Designing a minibinder against a Dictyostelium OsmC family peroxiredoxin

The starting design is a 72-residue minibinder that lays two helices against the target, an OsmC family peroxiredoxin from Dictyostelium. All structures and binding outcomes here are computed predictions, with no measurements behind them.

Target: MTTSCSSSAFKKGLEFGVPSLARSNKSTEYKDEEDKTNPEELVAAAHSSCFTMTLAGVLSAHNISAKEIDTKGTLTLSKNPTGFSVSSIHLNCSGKIPNLDEKKFKEYAEIAKKNCPMSKLFKDNCEITLSTNLIK

Starting binder: SSSRRRILFVALQFALLVALIVVLKRYLERAEDDGDGPTAARLRRVIESLEEQAEETFKKLYKMDAEEDDDS

The predicted pose of the binder on its target:
Amino acid sequence: MTTSCSSSAFKKGLEFGVPSLARSNKSTEYKDEEDKTNPEELVAAAHSSCFTMTLAGVLSAHNISAKEIDTKGTLTLSKNPTGFSVSSIHLNCSGKIPNLDEKKFKEYAEIAKKNCPMSKLFKDNCEITLSTNLIK
Amino acid sequence: SSSRRRILFVALQFALLVALIVVLKRYLERAEDDGDGPTAARLRRVIESLEEQAEETFKKLYKMDAEEDDDS
Repeated sequence: MTTSCSSSAFKKGLEFGVPSLARSNKSTEYKDEEDKTNPEELVAAAHSSCFTMTLAGVLSAHNISAKEIDTKGTLTLSKNPTGFSVSSIHLNCSGKIPNLDEKKFKEYAEIAKKNCPMSKLFKDNCEITLSTNLIK
Repeated sequence: SSSRRRILFVALQFALLVALIVVLKRYLERAEDDGDGPTAARLRRVIESLEEQAEETFKKLYKMDAEEDDDS
């Protein structure tokens, strides 16, 4: 029987380095708004937090502890006949991980993007993309 | 029953917790800029509690999602 990897990974990842929450990027389809909270920022924050916690779990499953993971989500809205919808989400992930190379970091981050529960909810309705930056 | 609907419900719960945390952190920044120490202290305590709840909700969501994959 498999030990619950998700339970250990969740606790270790969340305790070790929950990073700053994501910032949304305003779409050209919205009117200019000042530095006020808006719904798309909140969606981006939730997705990037979910991704970050999943990535911490993936790393933990490979015996890797990140000093910091900071993910910024940028969400694009598109107008359609029924209103606005999320057309794409870009995750820009920076990780401070001394014992990992860039190729492996990208590989693990792609796994987290695919396996993050929030990503699974969106995958057939919007494009999800990923950029990674490794800091040793 | 629909396991996807349960997962969506918990995912919504998680998203709402994160959303509330983001909003409160912005109010915290305002309180700090205004020098309102009592409000800032209260907001920090609430935010910390919500972050704990978000962590618990994430663990639940991830476990439910992993069980769904095993069933298929």

On the binder's first helix, F14 sits against target A46, S49, C50 and M53, while L8, V18, A19 and V22 meet target L121, L21, A45, A46 and L42. On the second helix, F58 covers target F10, C50 and M53, with K59 also against F10. Binder L61, Y62 and D65 gather around target P117, and D65 and D69 form salt bridges with target K120.

Each round edits the working design, meaning the best so far, and is compared with it.

Round 1. Introducing A19→V, V23→L and D65→I is predicted to decrease affinity. The variant cannot be placed reliably on the target, so its contacts are unknown. Enlarging A19 might crowd target L42, and isoleucine cannot keep D65's salt bridge to target K120, but the effects can't be separated. The starting design stays.

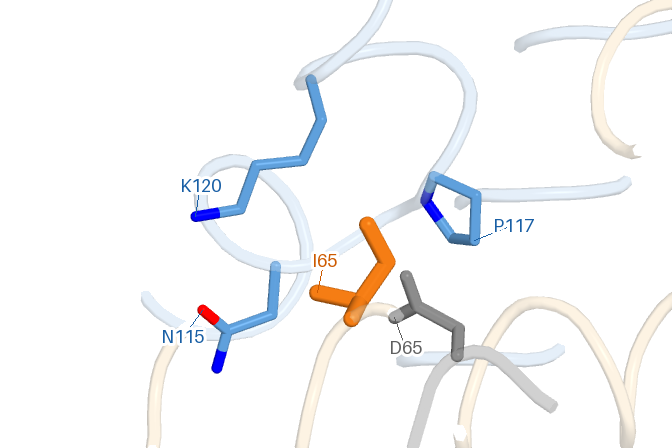
D65→I near target N115, P117 and K120, with the old side chain gray, the new one orange and target residues blue. Here and below, any dashes link polar atoms that lie close in one sampled model; the text follows the consensus of the predictions, so the two can differ.

Round 2. E51→W and E55→G are evaluated together, and the computed call is favorable. E51 has no lasting contact, whereas tryptophan reaches target L14, V18 and M53. Position 55 goes from grazing target F10, K11 and L14 to grazing L14 and M53. Covering greasy surface with a large ring is a plausible gain, and glycine may make room for it. Both edits carry forward.

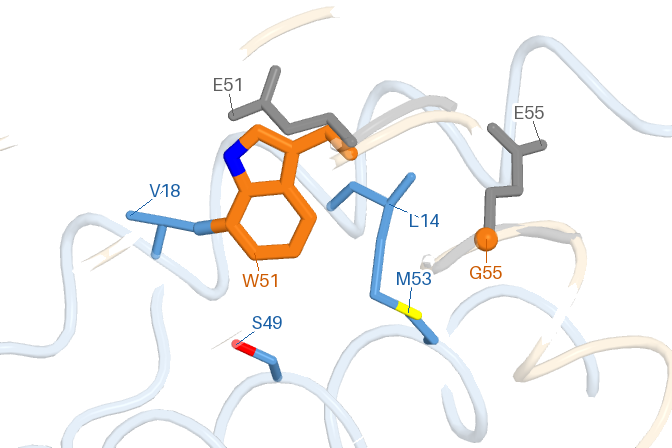
E51→W and E55→G near target L14, V18, S49 and M53, with the old binder laid onto the new pose.

Round 3. A15→I with V18→I is expected to strengthen the complex. A15 only brushes target A46, while isoleucine rests on both A46 and M118. Binder I18 keeps valine's contacts with target A45 and A46 and adds S49. The binder shifts and W51 loses target L14, but fuller packing over these small target residues seems to outweigh that. Both edits are kept.

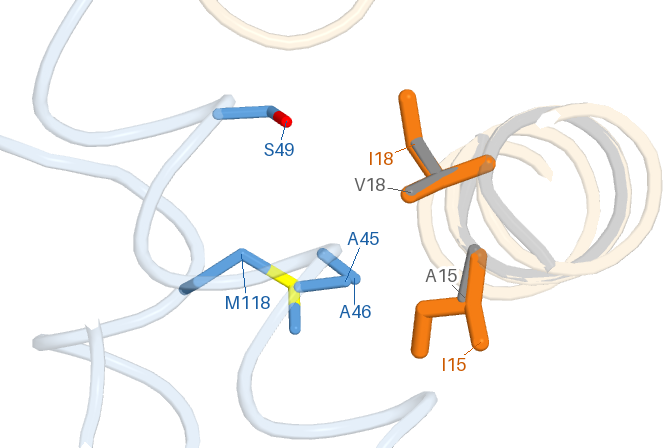
V18→I and A15→I near target A45, A46, S49 and M118, with the old binder laid onto the new pose.

Round 4. Introducing I18→F and L61→W sharply decreases predicted affinity, leaving no trustworthy model of the complex. In the working design, I18 lies against target A45, A46 and S49, and L61 against target P117. Either ring could be too bulky for its spot. Neither is kept.

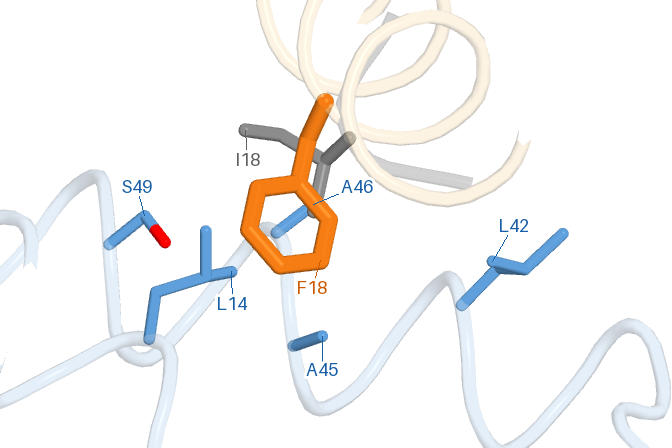
I18→F near target L14, L42, A45, A46 and S49.

Round 5. For P38→D with K59→I, the predicted effect on binding is favorable. Position 38 stays off the target. K59 has no stable contact by now, and isoleucine just brushes target L14 in a shifted pose. A nonpolar residue may suit that neighborhood, but so light a touch hardly explains the gain. Both join the working design.

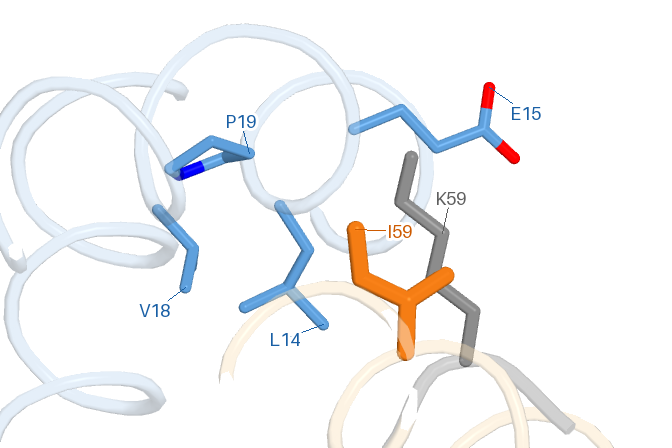
K59→I near target L14, E15, V18 and P19.

Round 6. A11→G with R26→H is expected to weaken the complex greatly. Glycine gives up a light touch on target L121 and may loosen the first helix. R26 lies against target Y30 and D35 and hydrogen-bonds to the D35 backbone, whereas histidine bonds to target T37 instead. Either change could matter, and both are dropped.

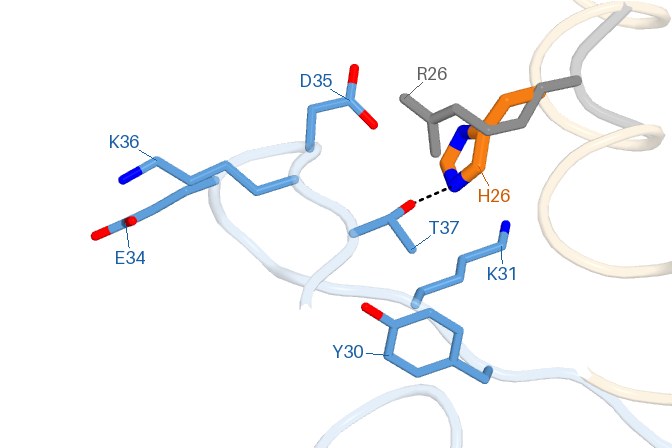
R26→H near target Y30, D35 and T37.

Round 7. Introducing I15→M, E48→K and W51→Q lowers predicted affinity. Methionine keeps the contacts with target A46 and M118, and position 48 makes none either way. Glutamine trades tryptophan's packing on target A22 and M53 for L14, while binder I59 picks up target S7. Losing the ring is the likeliest cost, though it isn't tested alone. The working design stands.

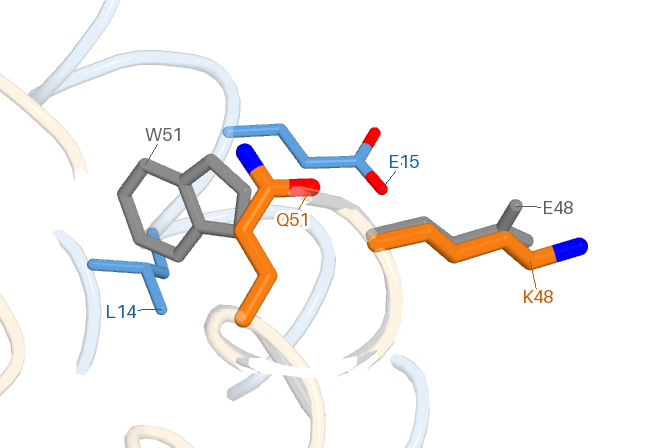
W51→Q and E48→K near target L14 and E15, with the old binder laid onto the new pose.

Round 8. L61→F is evaluated alone, and the computed call is unfavorable. The ring keeps leucine's contact with target P117 and adds M118, but binder D69 loses its salt bridge to target K120. The extra bulk may disturb the end of the second helix in this design. Leucine stays.

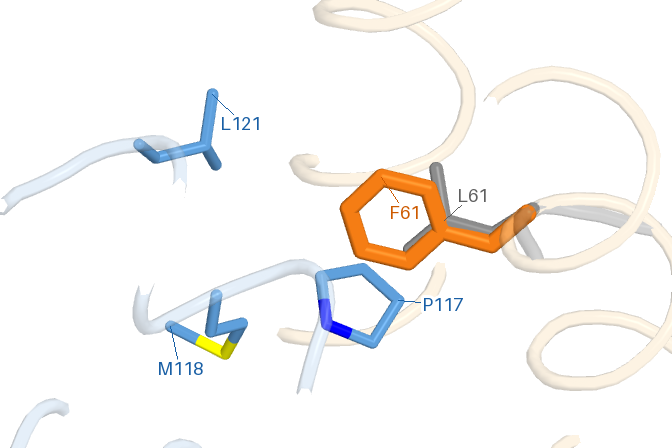
L61→F near target P117, M118 and L121, with the old binder laid onto the new pose.

Round 9. L20→V with L61→F is expected to weaken the complex. Position 20 doesn't engage the target, and this time F61 meets only target P117, as leucine does. The bridge from binder D69 to target K120 disappears again, which supports the previous reading. Both edits are discarded.

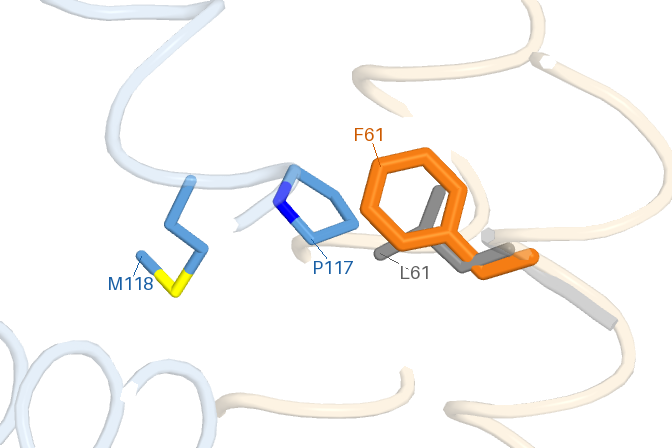
L61→F near target P117 and M118.

Round 10. Introducing K25→E and L61→S causes a large drop in predicted affinity, and no dependable pose emerges. K25 only skims target K26, whereas L61 sits against target P117. Serine is probably too small and polar to cover that proline, though the edits arrive together. Neither carries forward.

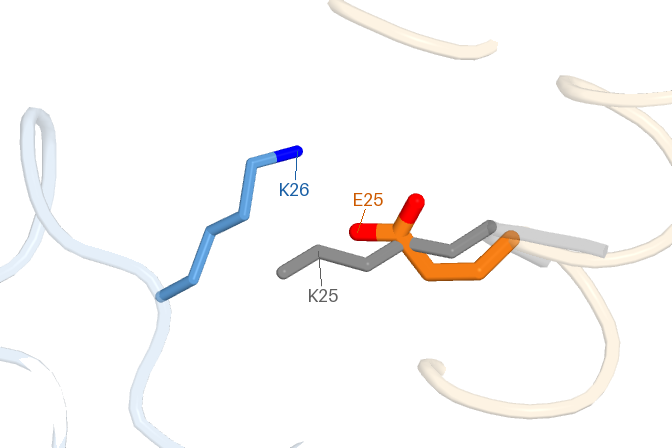
K25→E near target K26, with the variant laid onto the earlier design's pose.

Round 11. For D65→T alone, the computed call is favorable. Aspartate lies against target K120 and forms a salt bridge with it, while threonine rests on target P117 instead. That bridge is evidently dispensable, and a small, uncharged side chain with a methyl group may suit the proline's edge better. T65 is kept.

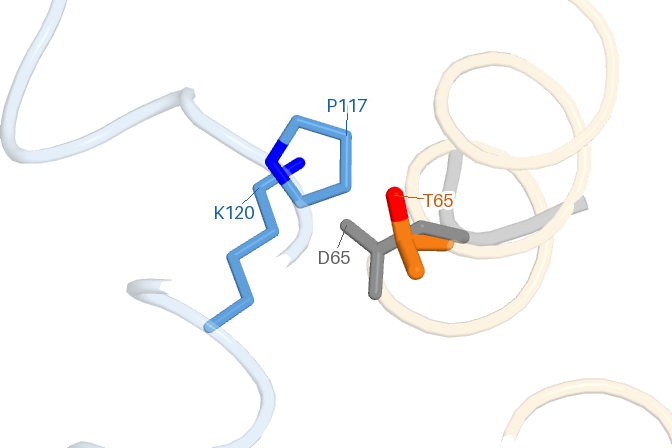
D65→T near target P117 and K120, with the old binder laid onto the new pose.

Round 12. K25→E, L50→T and D71→A together are expected to strengthen the complex. Position 25 gives up its packing on target V18, positions 50 and 71 stay off the target, and the binder shifts. These contacts don't explain the gain. All three carry forward, and keeping K25→E makes L61→S the stronger suspect in round 10.

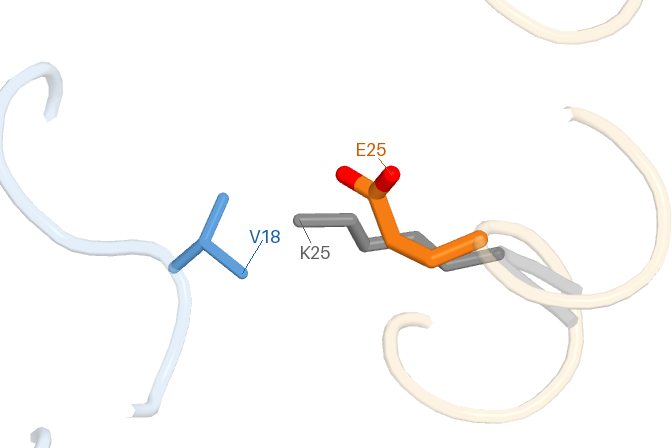
K25→E near target V18.

Round 13. Introducing F58→S, I59→P and Y62→F cuts predicted affinity severely, with no credible placement on the target. F58 spans target F10, C50, M53, T54 and P117, I59 now meets target F10, and Y62 meets target P117. Serine would leave a large gap and proline could kink the helix, so little can be concluded about Y62→F. All are dropped.

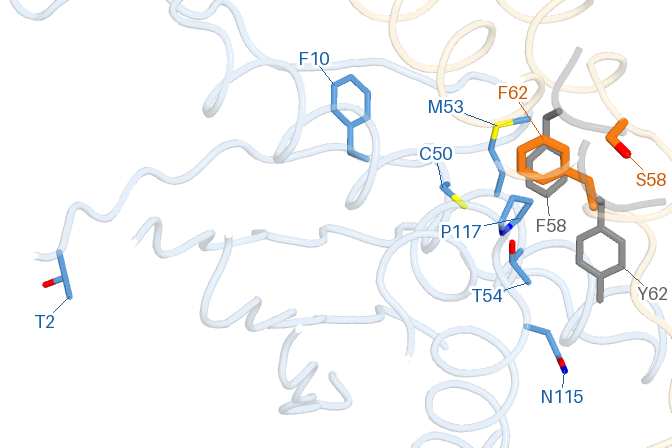
Y62→F and F58→S near target F10, C50, M53, T54 and P117.

Round 14. V22→L and L61→F are evaluated together, and the computed call is about neutral. Valine's packing on target L42 becomes a light touch on L42 and A45. In the shifted pose, F61 reaches beyond target P117 to M118 and L121, but binder F14 loses target M118. Gains and losses may cancel, so the ring's cost seems to depend on context. The working design is unchanged.

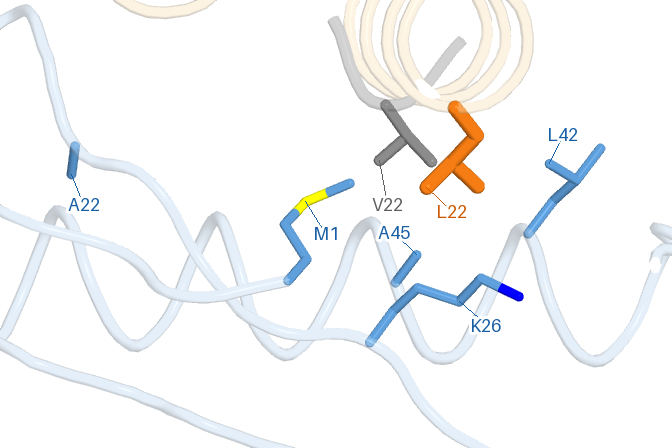
V22→L near target A22, L42 and A45.

Round 15. V22→L with R26→H is expected to leave binding roughly unchanged. The pose shifts, and leucine again only grazes target L42 and A45. R26 no longer holds the target in the working design, and neither does histidine, which may be why this swap is tolerated here. Neither edit is adopted.

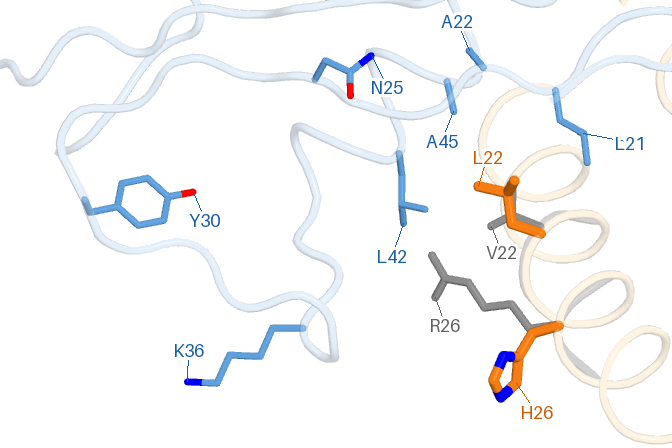
V22→L and R26→H near target Y30, K36, L42 and A45.

Round 16. Introducing I18→V and Y62→E decreases predicted affinity. Valine keeps target A45 and A46 but falls short of S49. Glutamate still meets target P117, though a charged group is probably a poorer partner for proline than an aromatic face. Both may contribute, and neither is kept.

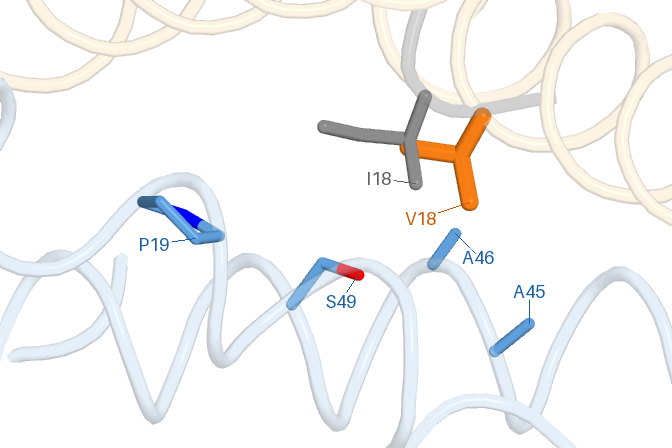
I18→V near target P19, A45, A46 and S49.

Round 17. For F14→I with F58→Y, the computed call is strongly unfavorable. F14 covers target A46, S49, C50, M53 and M118, and isoleucine holds none of them as the binder shifts. Tyrosine loses target F10, keeps the rest of F58's contacts and hydrogen-bonds to target T54, including its backbone. The new bonds apparently can't repay the lost packing. Both phenylalanines stay.

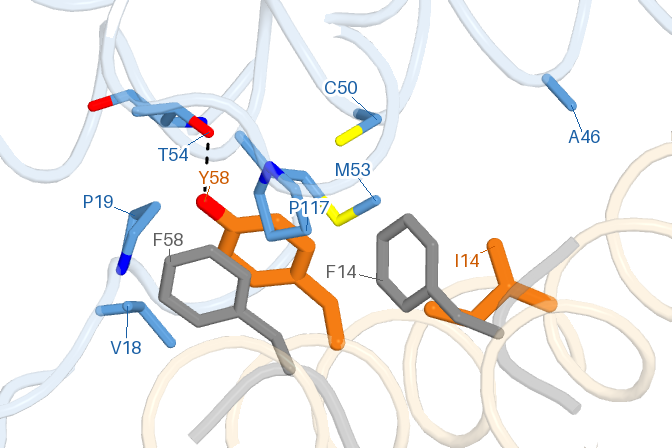
F58→Y and F14→I near target A46, C50, M53, T54 and P117.

Round 18. I18→L with Y62→H is expected to weaken the complex badly, and the resulting pose is too uncertain to read. Leucine branches differently from isoleucine and may fit target A45, A46 and S49 less well. Histidine offers target P117 a smaller, more polar ring. Either could be responsible, and both are discarded.

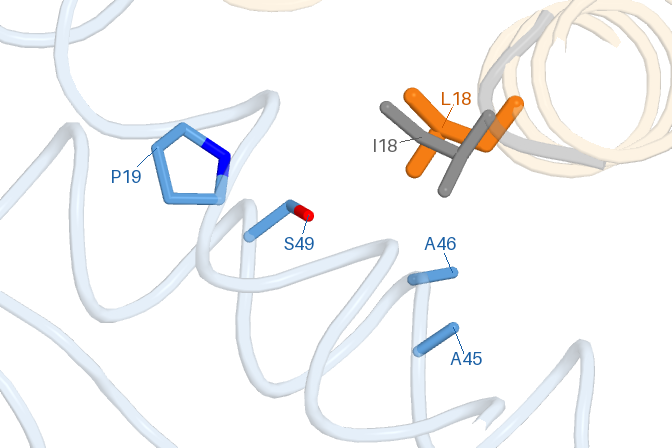
I18→L near target P19, A45, A46 and S49.

Round 19. Introducing I18→T and F58→M greatly decreases predicted affinity. Threonine retains only target A46, losing A45 and S49. Methionine keeps target M53 and P117 but loses F10, C50 and T54, and binder F14 slips off target M118. Thinner packing on both helices probably accounts for the drop. Neither edit is kept.

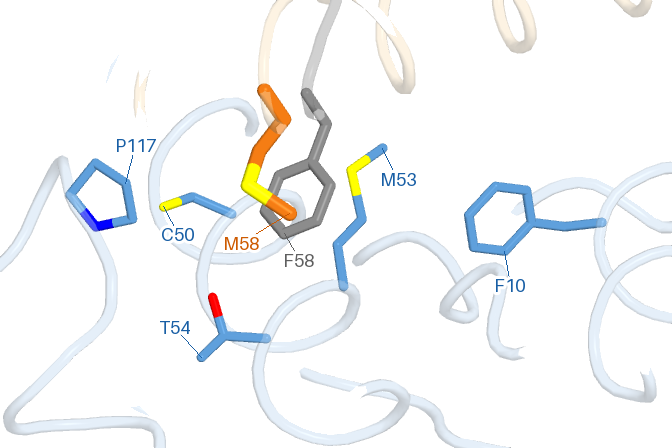
F58→M near target F10, C50, M53, T54 and P117.

The best design overall is the one from round 12, carrying A15→I, V18→I, K25→E, P38→D, L50→T, E51→W, E55→G, K59→I, D65→T and D71→A. It is predicted to bind far better than the start, and its interface is modelled with confidence.

Final binder: SSSRRRILFVALQFILLIALIVVLERYLERAEDDGDGDTAARLRRVIESTWEQAGETFIKLYKMTAEEDDAS

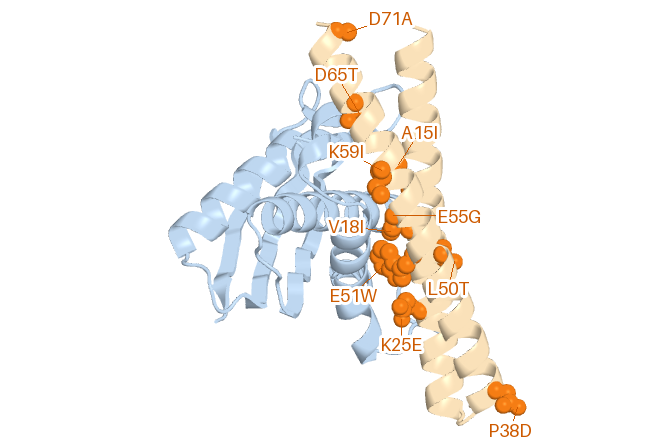
The whole final complex, with the target pale blue, the binder pale orange and side chains that differ from the start as orange spheres.

So what does this target want? The predictions favor close nonpolar packing on its mostly helical surface. The center is a pair of binder phenylalanines, F14 and F58, which share target C50 and M53, with W51 alongside on target V18 and M53. Isoleucines at binder positions 15 and 18 cover target A45, A46, S49 and M118. Around the edge, binder L8 meets target L121, the compact A19 and V22 meet target L42, and I59 meets target F10.

Around target P117, the predictions favor leucine at binder position 61, tyrosine at 62 and threonine rather than aspartate at 65. Binder D69 supplies the remaining salt bridge to target K120.

Avoid shrinking the central aromatics, trading their packing for hydrogen bonds, or putting proline in the middle of the second helix. Be wary of resizing positions 18 and 61: every variant that replaces I18 is predicted to bind worse, and those replacing L61 at best break even. Most of these preferences come from combined edits, so they are firmer as a pattern than for any single residue.